Interface edits in a minibinder against a PPPDE domain-containing protein

The target was a PPPDE domain-containing protein from Leotiomycetes, or possibly one domain of it: MSREILLVVYHQSLNTPAHWTMFIPNSDGDVQGKKIHAVGNPFQGYQLEIAEYDISKDGRKYEIISLGTINDNGLSQLDTKARSIPAPGVSKNPLNRFEVDNCQSWLKRYVDLLVKDGVMAQPARDALDNAPRI

The starting design was a minibinder of 91 residues: PTNQEILIAILKKKGFDLKFKSHEVVKSKDGYEVHIYRASIKYIQDGKEETSDLEVIKHRDDVEAKKKSGKINDKLLETVEYIFVNFLLNN

Structure prediction before any mutation:
Amino acid sequence: MSREILLVVYHQSLNTPAHWTMFIPNSDGDVQGKKIHAVGNPFQGYQLEIAEYDISKDGRKYEIISLGTINDNGLSQLDTKARSIPAPGVSKNPLNRFEVDNCQSWLKRYVDLLVKDGVMAQPARDALDNAPRI
Amino acid sequence: PTNQEILIAILKKKGFDLKFKSHEVVKSKDGYEVHIYRASIKYIQDGKEETSDLEVIKHRDDVEAKKKSGKINDKLLETVEYIFVNFLLNN
Repeated sequence: MSREILLVVYHQSLNTPAHWTMFIPNSDGDVQGKKIHAVGNPFQGYQLEIAEYDISKDGRKYEIISLGTINDNGLSQLDTKARSIPAPGVSKNPLNRFEVDNCQSWLKRYVDLLVKDGVMAQPARDALDNAPRI
Repeated sequence: PTNQEILIAILKKKGFDLKFKSHEVVKSKDGYEVHIYRASIKYIQDGKEETSDLEVIKHRDDVEAKKKSGKINDKLLETVEYIFVNFLLNN
């Protein structure tokens, strides 16, 4: 059994990087599911959040990008592997908006690990590389 | 500490002394709240200490800082706006 995994890109104010969230629908096409992302900002640092989520209830503008499908074995590894990737700390240069360690760079490291470990296929990396940064 | 107190402290570390004057909440036609913050901000520009008045408006995912008076340049204003965005949208 497999499940489509999504990148949700939340667009923010001009000149601010978009917020990136991995979203695992409860079933394909469901607006309810689980989100995995780093939450915070470069001034305060980030924390990993793994939570139930209803994407239809978010008031932000967003895009959805497929990260491909994963099987039940891969699904069972998502939380543990996310916890193994340190969330970004407080930035030394938080005003350097696109060079700070943030939710986007954290998600790239997470997907890199998932691809390296055979949980996700290489197209997931390509999707992140081409996703909107704003 | 409150988000406003944390924001003031972060701005102060970056050379901005912000004092909030008011925070108003109104409802727009779309049913969402519009938050209007009015503040004075003290900063160094071209070697001189100056003060400007700002209005910061948050509506859903839009945050905009507008100069209401004073001579704050666009680059400093954009920096202040970015810091406000990080506290109004990412909290």

The site consisted mostly of target loops, including H11 to P17, G40 to Q44, G59 to K61 and the segment bearing P94, L95 and R97, along with strand residues such as H19. All structures and changes in binding described here were computed, and none was measured.

The first mutant changed D to G at position 61, in a binder loop. The aspartate's contacts were unknown because the starting design could not be placed reliably on the target. The mutant was predicted to bind much more tightly and became the best design so far. G61 formed a backbone-to-backbone hydrogen bond with target S13. Glycine, which has no side chain and allows unusual backbone angles, probably let the loop approach the target closely.

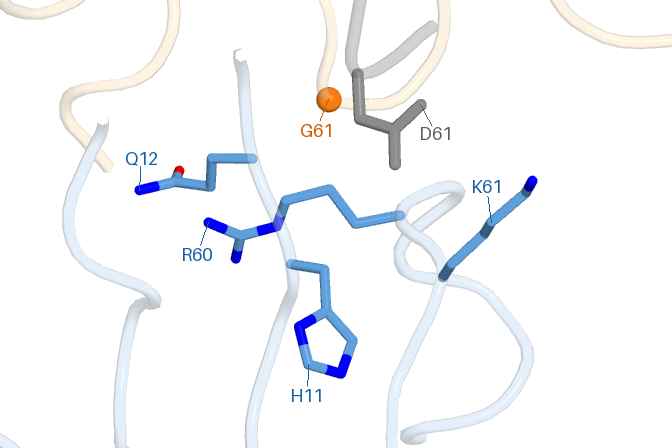
D to G at position 61 near target H11, Q12, R60 and K61, with the old side chain gray, the new one orange and target residues blue. Dashes in these pictures mark polar contacts in a single prediction; the text follows the consensus of the predictions, so the two can differ.

Next came D to I at position 62, in the fourth strand, where the aspartate only grazed target Q12 and S13. Predicted binding was tighter, and the edit was kept. I62 rested against target H11, Q12 and K61. The backbones of binder R60 and V63 now paired with those of target K61 and Q12, respectively, while the bonds from G61 and V63 to target S13 disappeared. The branched hydrophobic side chain probably fitted the nonpolar parts of its neighbours better than a carboxylate did.

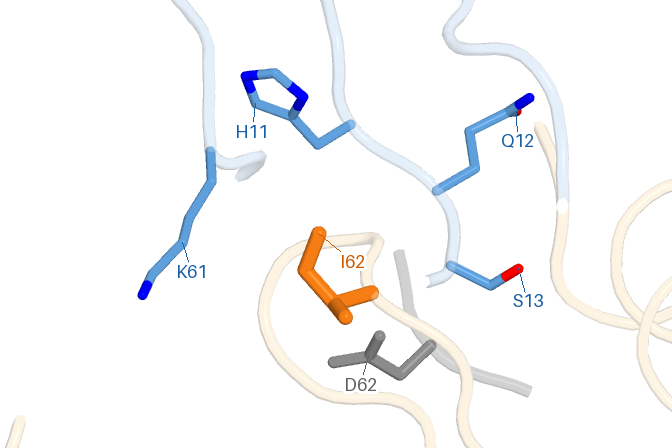
D to I at position 62, with target H11, Q12, S13 and K61.

G to L at position 61 replaced a glycine that now lightly brushed target H11, Q12 and R60. This mutant was predicted to bind much more weakly, so glycine stayed. No reliable binding arrangement emerged, leaving no contacts to interpret, but the result suggested that the loop needed glycine's small size or flexibility.

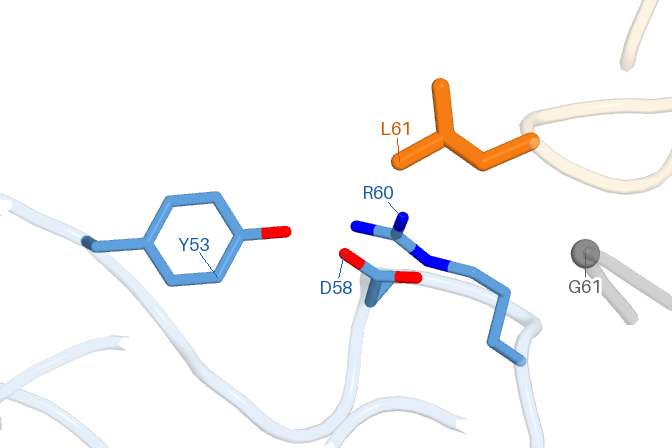
G to L at position 61, with target Y53, D58 and R60.

In the second helix, Y to A at position 82 removed a ring that lay against target T16, F43, L95 and R97, along with a hydrogen bond to the backbone of target P94. Much weaker binding was predicted, and tyrosine was retained. Alanine scarcely reached target L95, the binder shifted, and binder R60 lost its contacts with target K61. The tyrosine apparently anchored the helix by bridging several target loops, which a methyl group could not do.

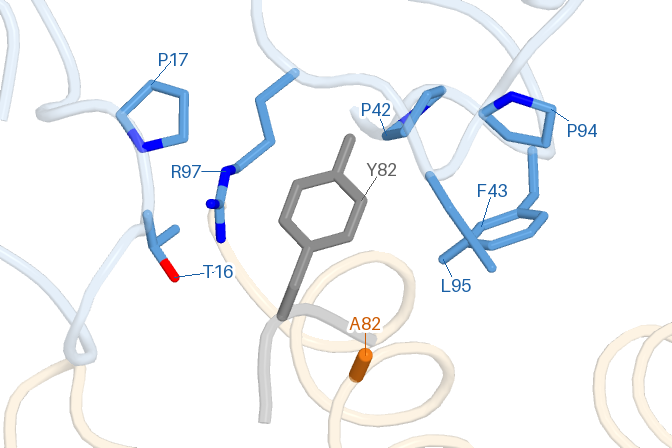
Y to A at position 82, with target T16, P17, P42, F43, P94, L95 and R97.

T to V at position 79 altered a residue of the same helix that touched target L95. The mutant was predicted to bind about as tightly as the best design so far and was not adopted. Valine also touched L95. The two side chains have similar shapes, so the threonine hydroxyl probably contributed little.

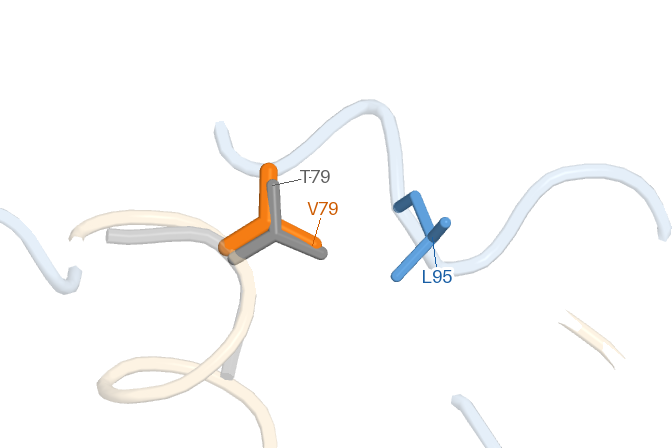
T to V at position 79, with target L95.

In the first helix, K to F at position 14 replaced a lysine that leaned on target L95. The resulting design was predicted to bind more tightly and was carried forward. F14 kept that contact and also reached target F43 and P94. An aromatic ring likely covered this hydrophobic patch better than a flexible, charged chain.

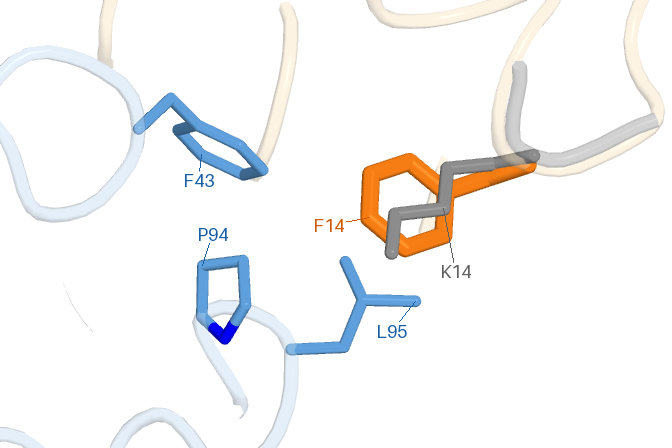
K to F at position 14, with target F43, P94 and L95.

A double mutant combined G to Y at position 61 with N to D at position 86. The glycine had skimmed target H11, Q12 and R60, and the asparagine, in the second helix, had contacted target N41 and F43. The pair was predicted to bind much more weakly and was dropped. Y61 lay against target R60 and D86 kept the asparagine's partners, but the binder moved and lost its backbone bond with target K61. Crowding at position 61 would agree with the leucine result, although a new charge beside target F43 may also have been costly.

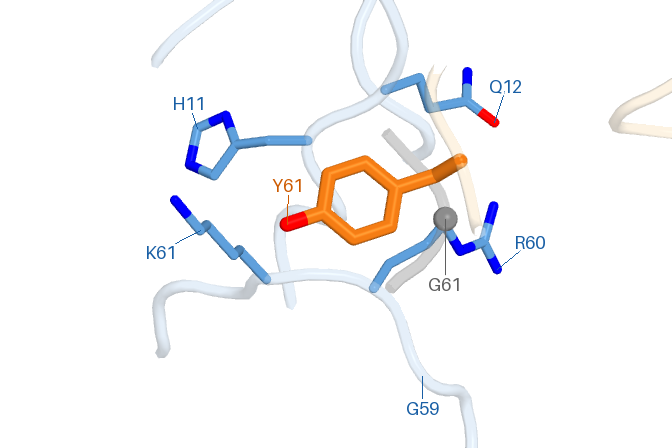
G to Y at position 61, with target H11, Q12, G59, R60 and K61.

R to D at position 60 reversed the charge of a binder loop residue. The arginine had packed against target R60 and K61, hydrogen-bonded to the backbone of target G59 and paired its own backbone with that of K61. Predicted binding became much weaker, and the edit was discarded. D60 made only glancing contact with target G59 and R60, and binder I62 came away from target H11 and K61. Although these target residues included basic side chains, arginine's reach and hydrogen-bond donation seemed to matter more than an opposite charge.

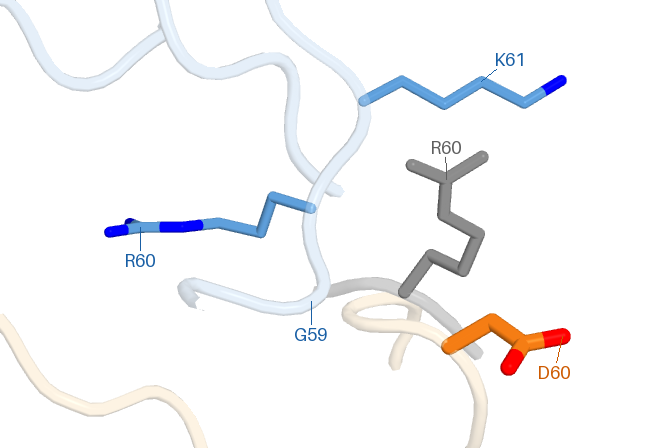
R to D at position 60, with target G59, R60 and K61.

E to D at position 78 shortened a second-helix residue that touched target N15 and held target R97 through a salt bridge and a backbone hydrogen bond. Binding was predicted to be essentially unchanged, and glutamate stayed. D78 lost the salt bridge, kept the backbone bond and formed a hydrogen bond with target N15. Either the new bond compensated or the salt bridge had been worth little.

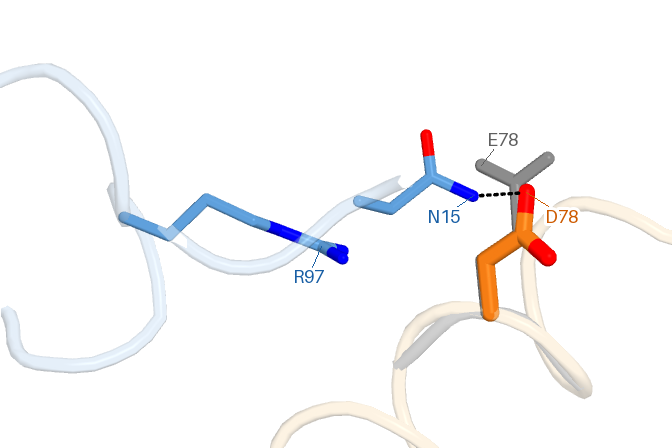
E to D at position 78, with target N15 and R97.

Further along that helix, V to P at position 85 replaced a valine in contact with target Q12 and T16. The mutant was predicted to bind more weakly and was set aside. Proline kept only the T16 contact. Nearby, binder E81 and Y82 gained backbone bonds to target T16, while binder T79 left target L95. Proline lacks the amide hydrogen that a helix uses for bonding, so it may have distorted this part of the binding face.

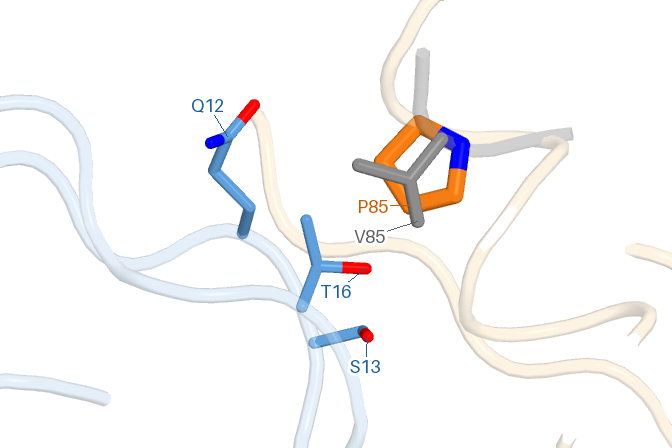
V to P at position 85, with target Q12, S13 and T16.

N to L at position 86 put a hydrophobic side chain where asparagine had met target N41 and F43. Predicted binding stayed about level, and the edit was not retained. L86 contacted target P42 and F43. Elsewhere, the backbone bond between binder R60 and target K61 gave way to one between binder G61 and target S13, and binder I62 lost some packing. The gains and losses may have balanced.

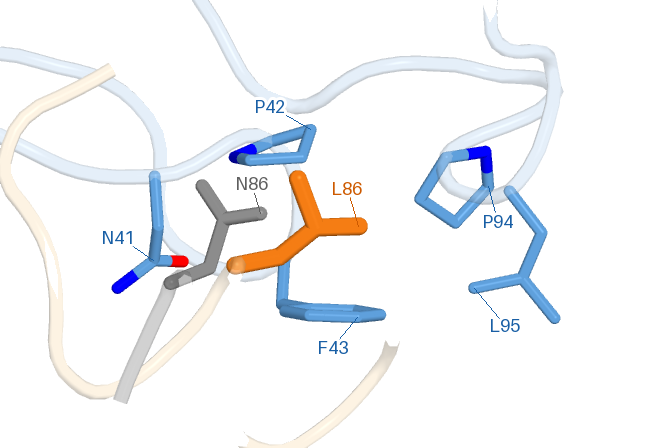
N to L at position 86, with target N41, P42, F43, P94 and L95.

F to Y at position 14 added a hydroxyl to the ring covering target F43, P94 and L95. The two designs were predicted to bind similarly, so phenylalanine remained. Y14 touched F43 and L95 but no longer P94, suggesting that an aromatic ring against the first two was the important feature.

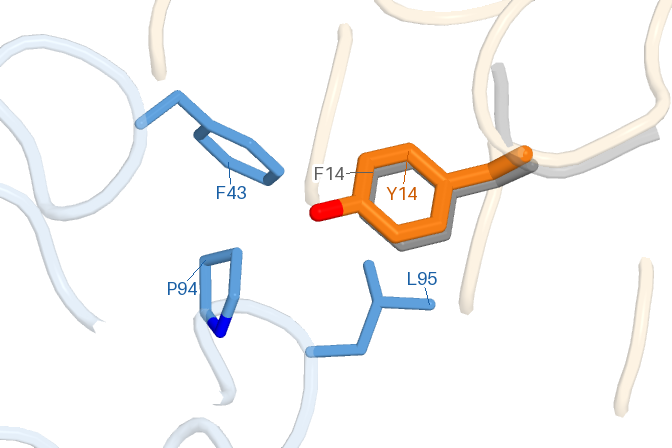
F to Y at position 14, with target F43, P94 and L95.

Another mutant paired I to S at position 62 with E to H at position 81. The isoleucine had rested on target H11, Q12 and K61, and the glutamate, in the second helix, had hydrogen-bonded to target S13 and N15. The prediction was for weaker binding, and neither edit was kept. S62 only just reached target S13, H81 made no lasting contact, and the backbone pairings with target Q12 and K61 were lost. Reduced packing, missing hydrogen bonds or both could have been responsible.

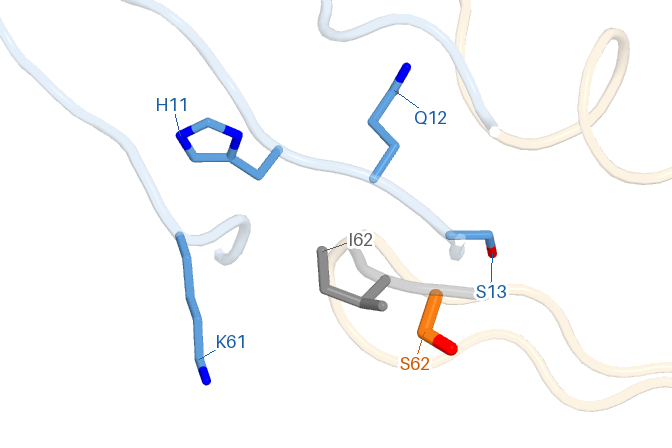
I to S at position 62, with target H11, Q12, S13 and K61.

I to V at position 10 was tested together with E to L at position 81. The isoleucine, in the first helix, had touched target F43, while the glutamate had bonded to target S13 and N15. This combination was predicted to bind more weakly, leaving the best design so far unchanged. V10 still reached F43, whereas L81 lay against target L14 without the glutamate's hydrogen bonds. Binder R60 and I62 also lost contacts with target K61. Leucine may have suited the polar loop poorly, but its effect could not be separated from that of the smaller valine.

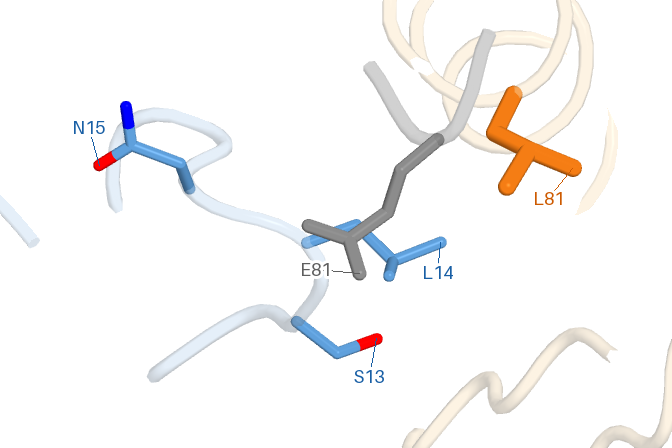
E to L at position 81, with target S13, L14 and N15.

N to T at position 90 changed a residue in the binder's C-terminal tail that had no persistent contact with the target. No appreciable change in binding was predicted, and asparagine stayed. Threonine found no stable partner either, which probably explained the neutral result.

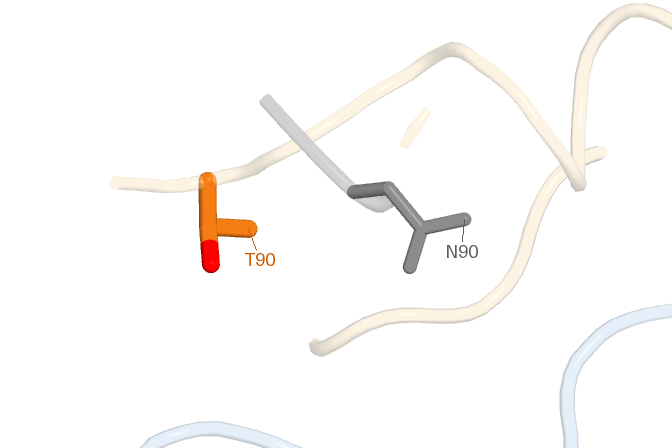
N to T at position 90, with the old binder superimposed on the new pose and no target residue near enough to draw.

F to I at position 87 and L to N at position 89 were made together near the end of the second helix. The phenylalanine had lain against target N41, F43 and Q44, and the leucine against target Q12. The mutant was predicted to bind more tightly, and both edits were kept. I87 only brushed N41 and Q44, while N89 hydrogen-bonded to Q12. In the tail, binder N90 gained a hydrogen bond to target N41, and binder N91 bonded to target Q12 and touched target H19. These additions may have outweighed the reduced packing and the lost bonds from binder E78 and E81 to target R97 and S13. Neither edit could be credited alone.

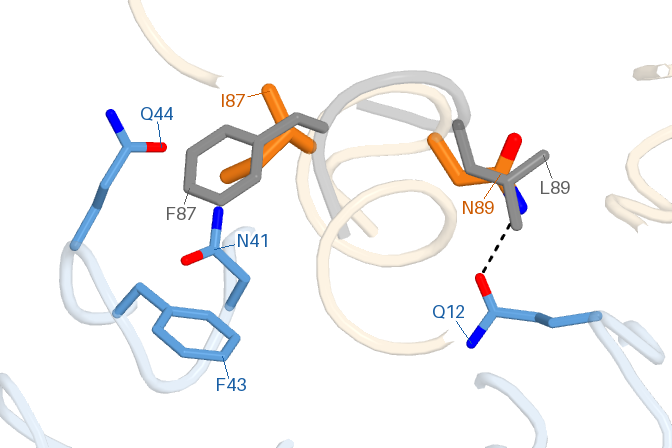
F to I at position 87 and L to N at position 89, with target Q12, N41, F43 and Q44.

The best design overall carried G61, I62, F14, I87 and N89, had a confidently modelled interface and was predicted to bind much more tightly than the start. Its sequence was: PTNQEILIAILKKFGFDLKFKSHEVVKSKDGYEVHIYRASIKYIQDGKEETSDLEVIKHRGIVEAKKKSGKINDKLLETVEYIFVNILNNN

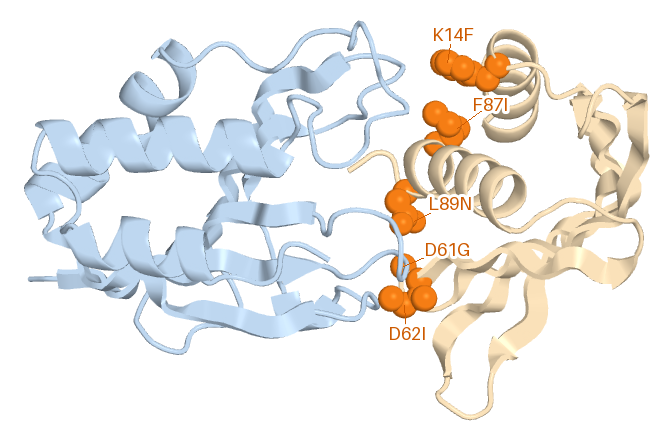
The final complex, with the target pale blue, the binder pale orange and side chains that differ from the start as orange spheres.

The predictions favored a binder that covered the hydrophobic patch at target F43, P94 and L95, using tyrosine at position 82 and an aromatic ring at position 14, with binder I10, T79 and I83 alongside. Against the target loops bearing Q12 and K61, they favored a long, hydrogen-donating arginine at position 60, glycine at 61 and hydrophobic isoleucine at 62, an arrangement that allowed the two backbones to pair. Isoleucine at 87 and asparagine at 89 were favored together, accompanied by hydrogen bonds from the binder's tail to target Q12 and N41.

Positions 78, 79, 86 and 90 tolerated the single edits tried, without predicted gain. The predictions argued against a bulky or acidic residue at 61, aspartate at 60 or 62, lysine at 14, truncation of the ring at 82 and proline at 85. Replacing glutamate at 81 was disfavored only in double mutants, so its own importance remained uncertain.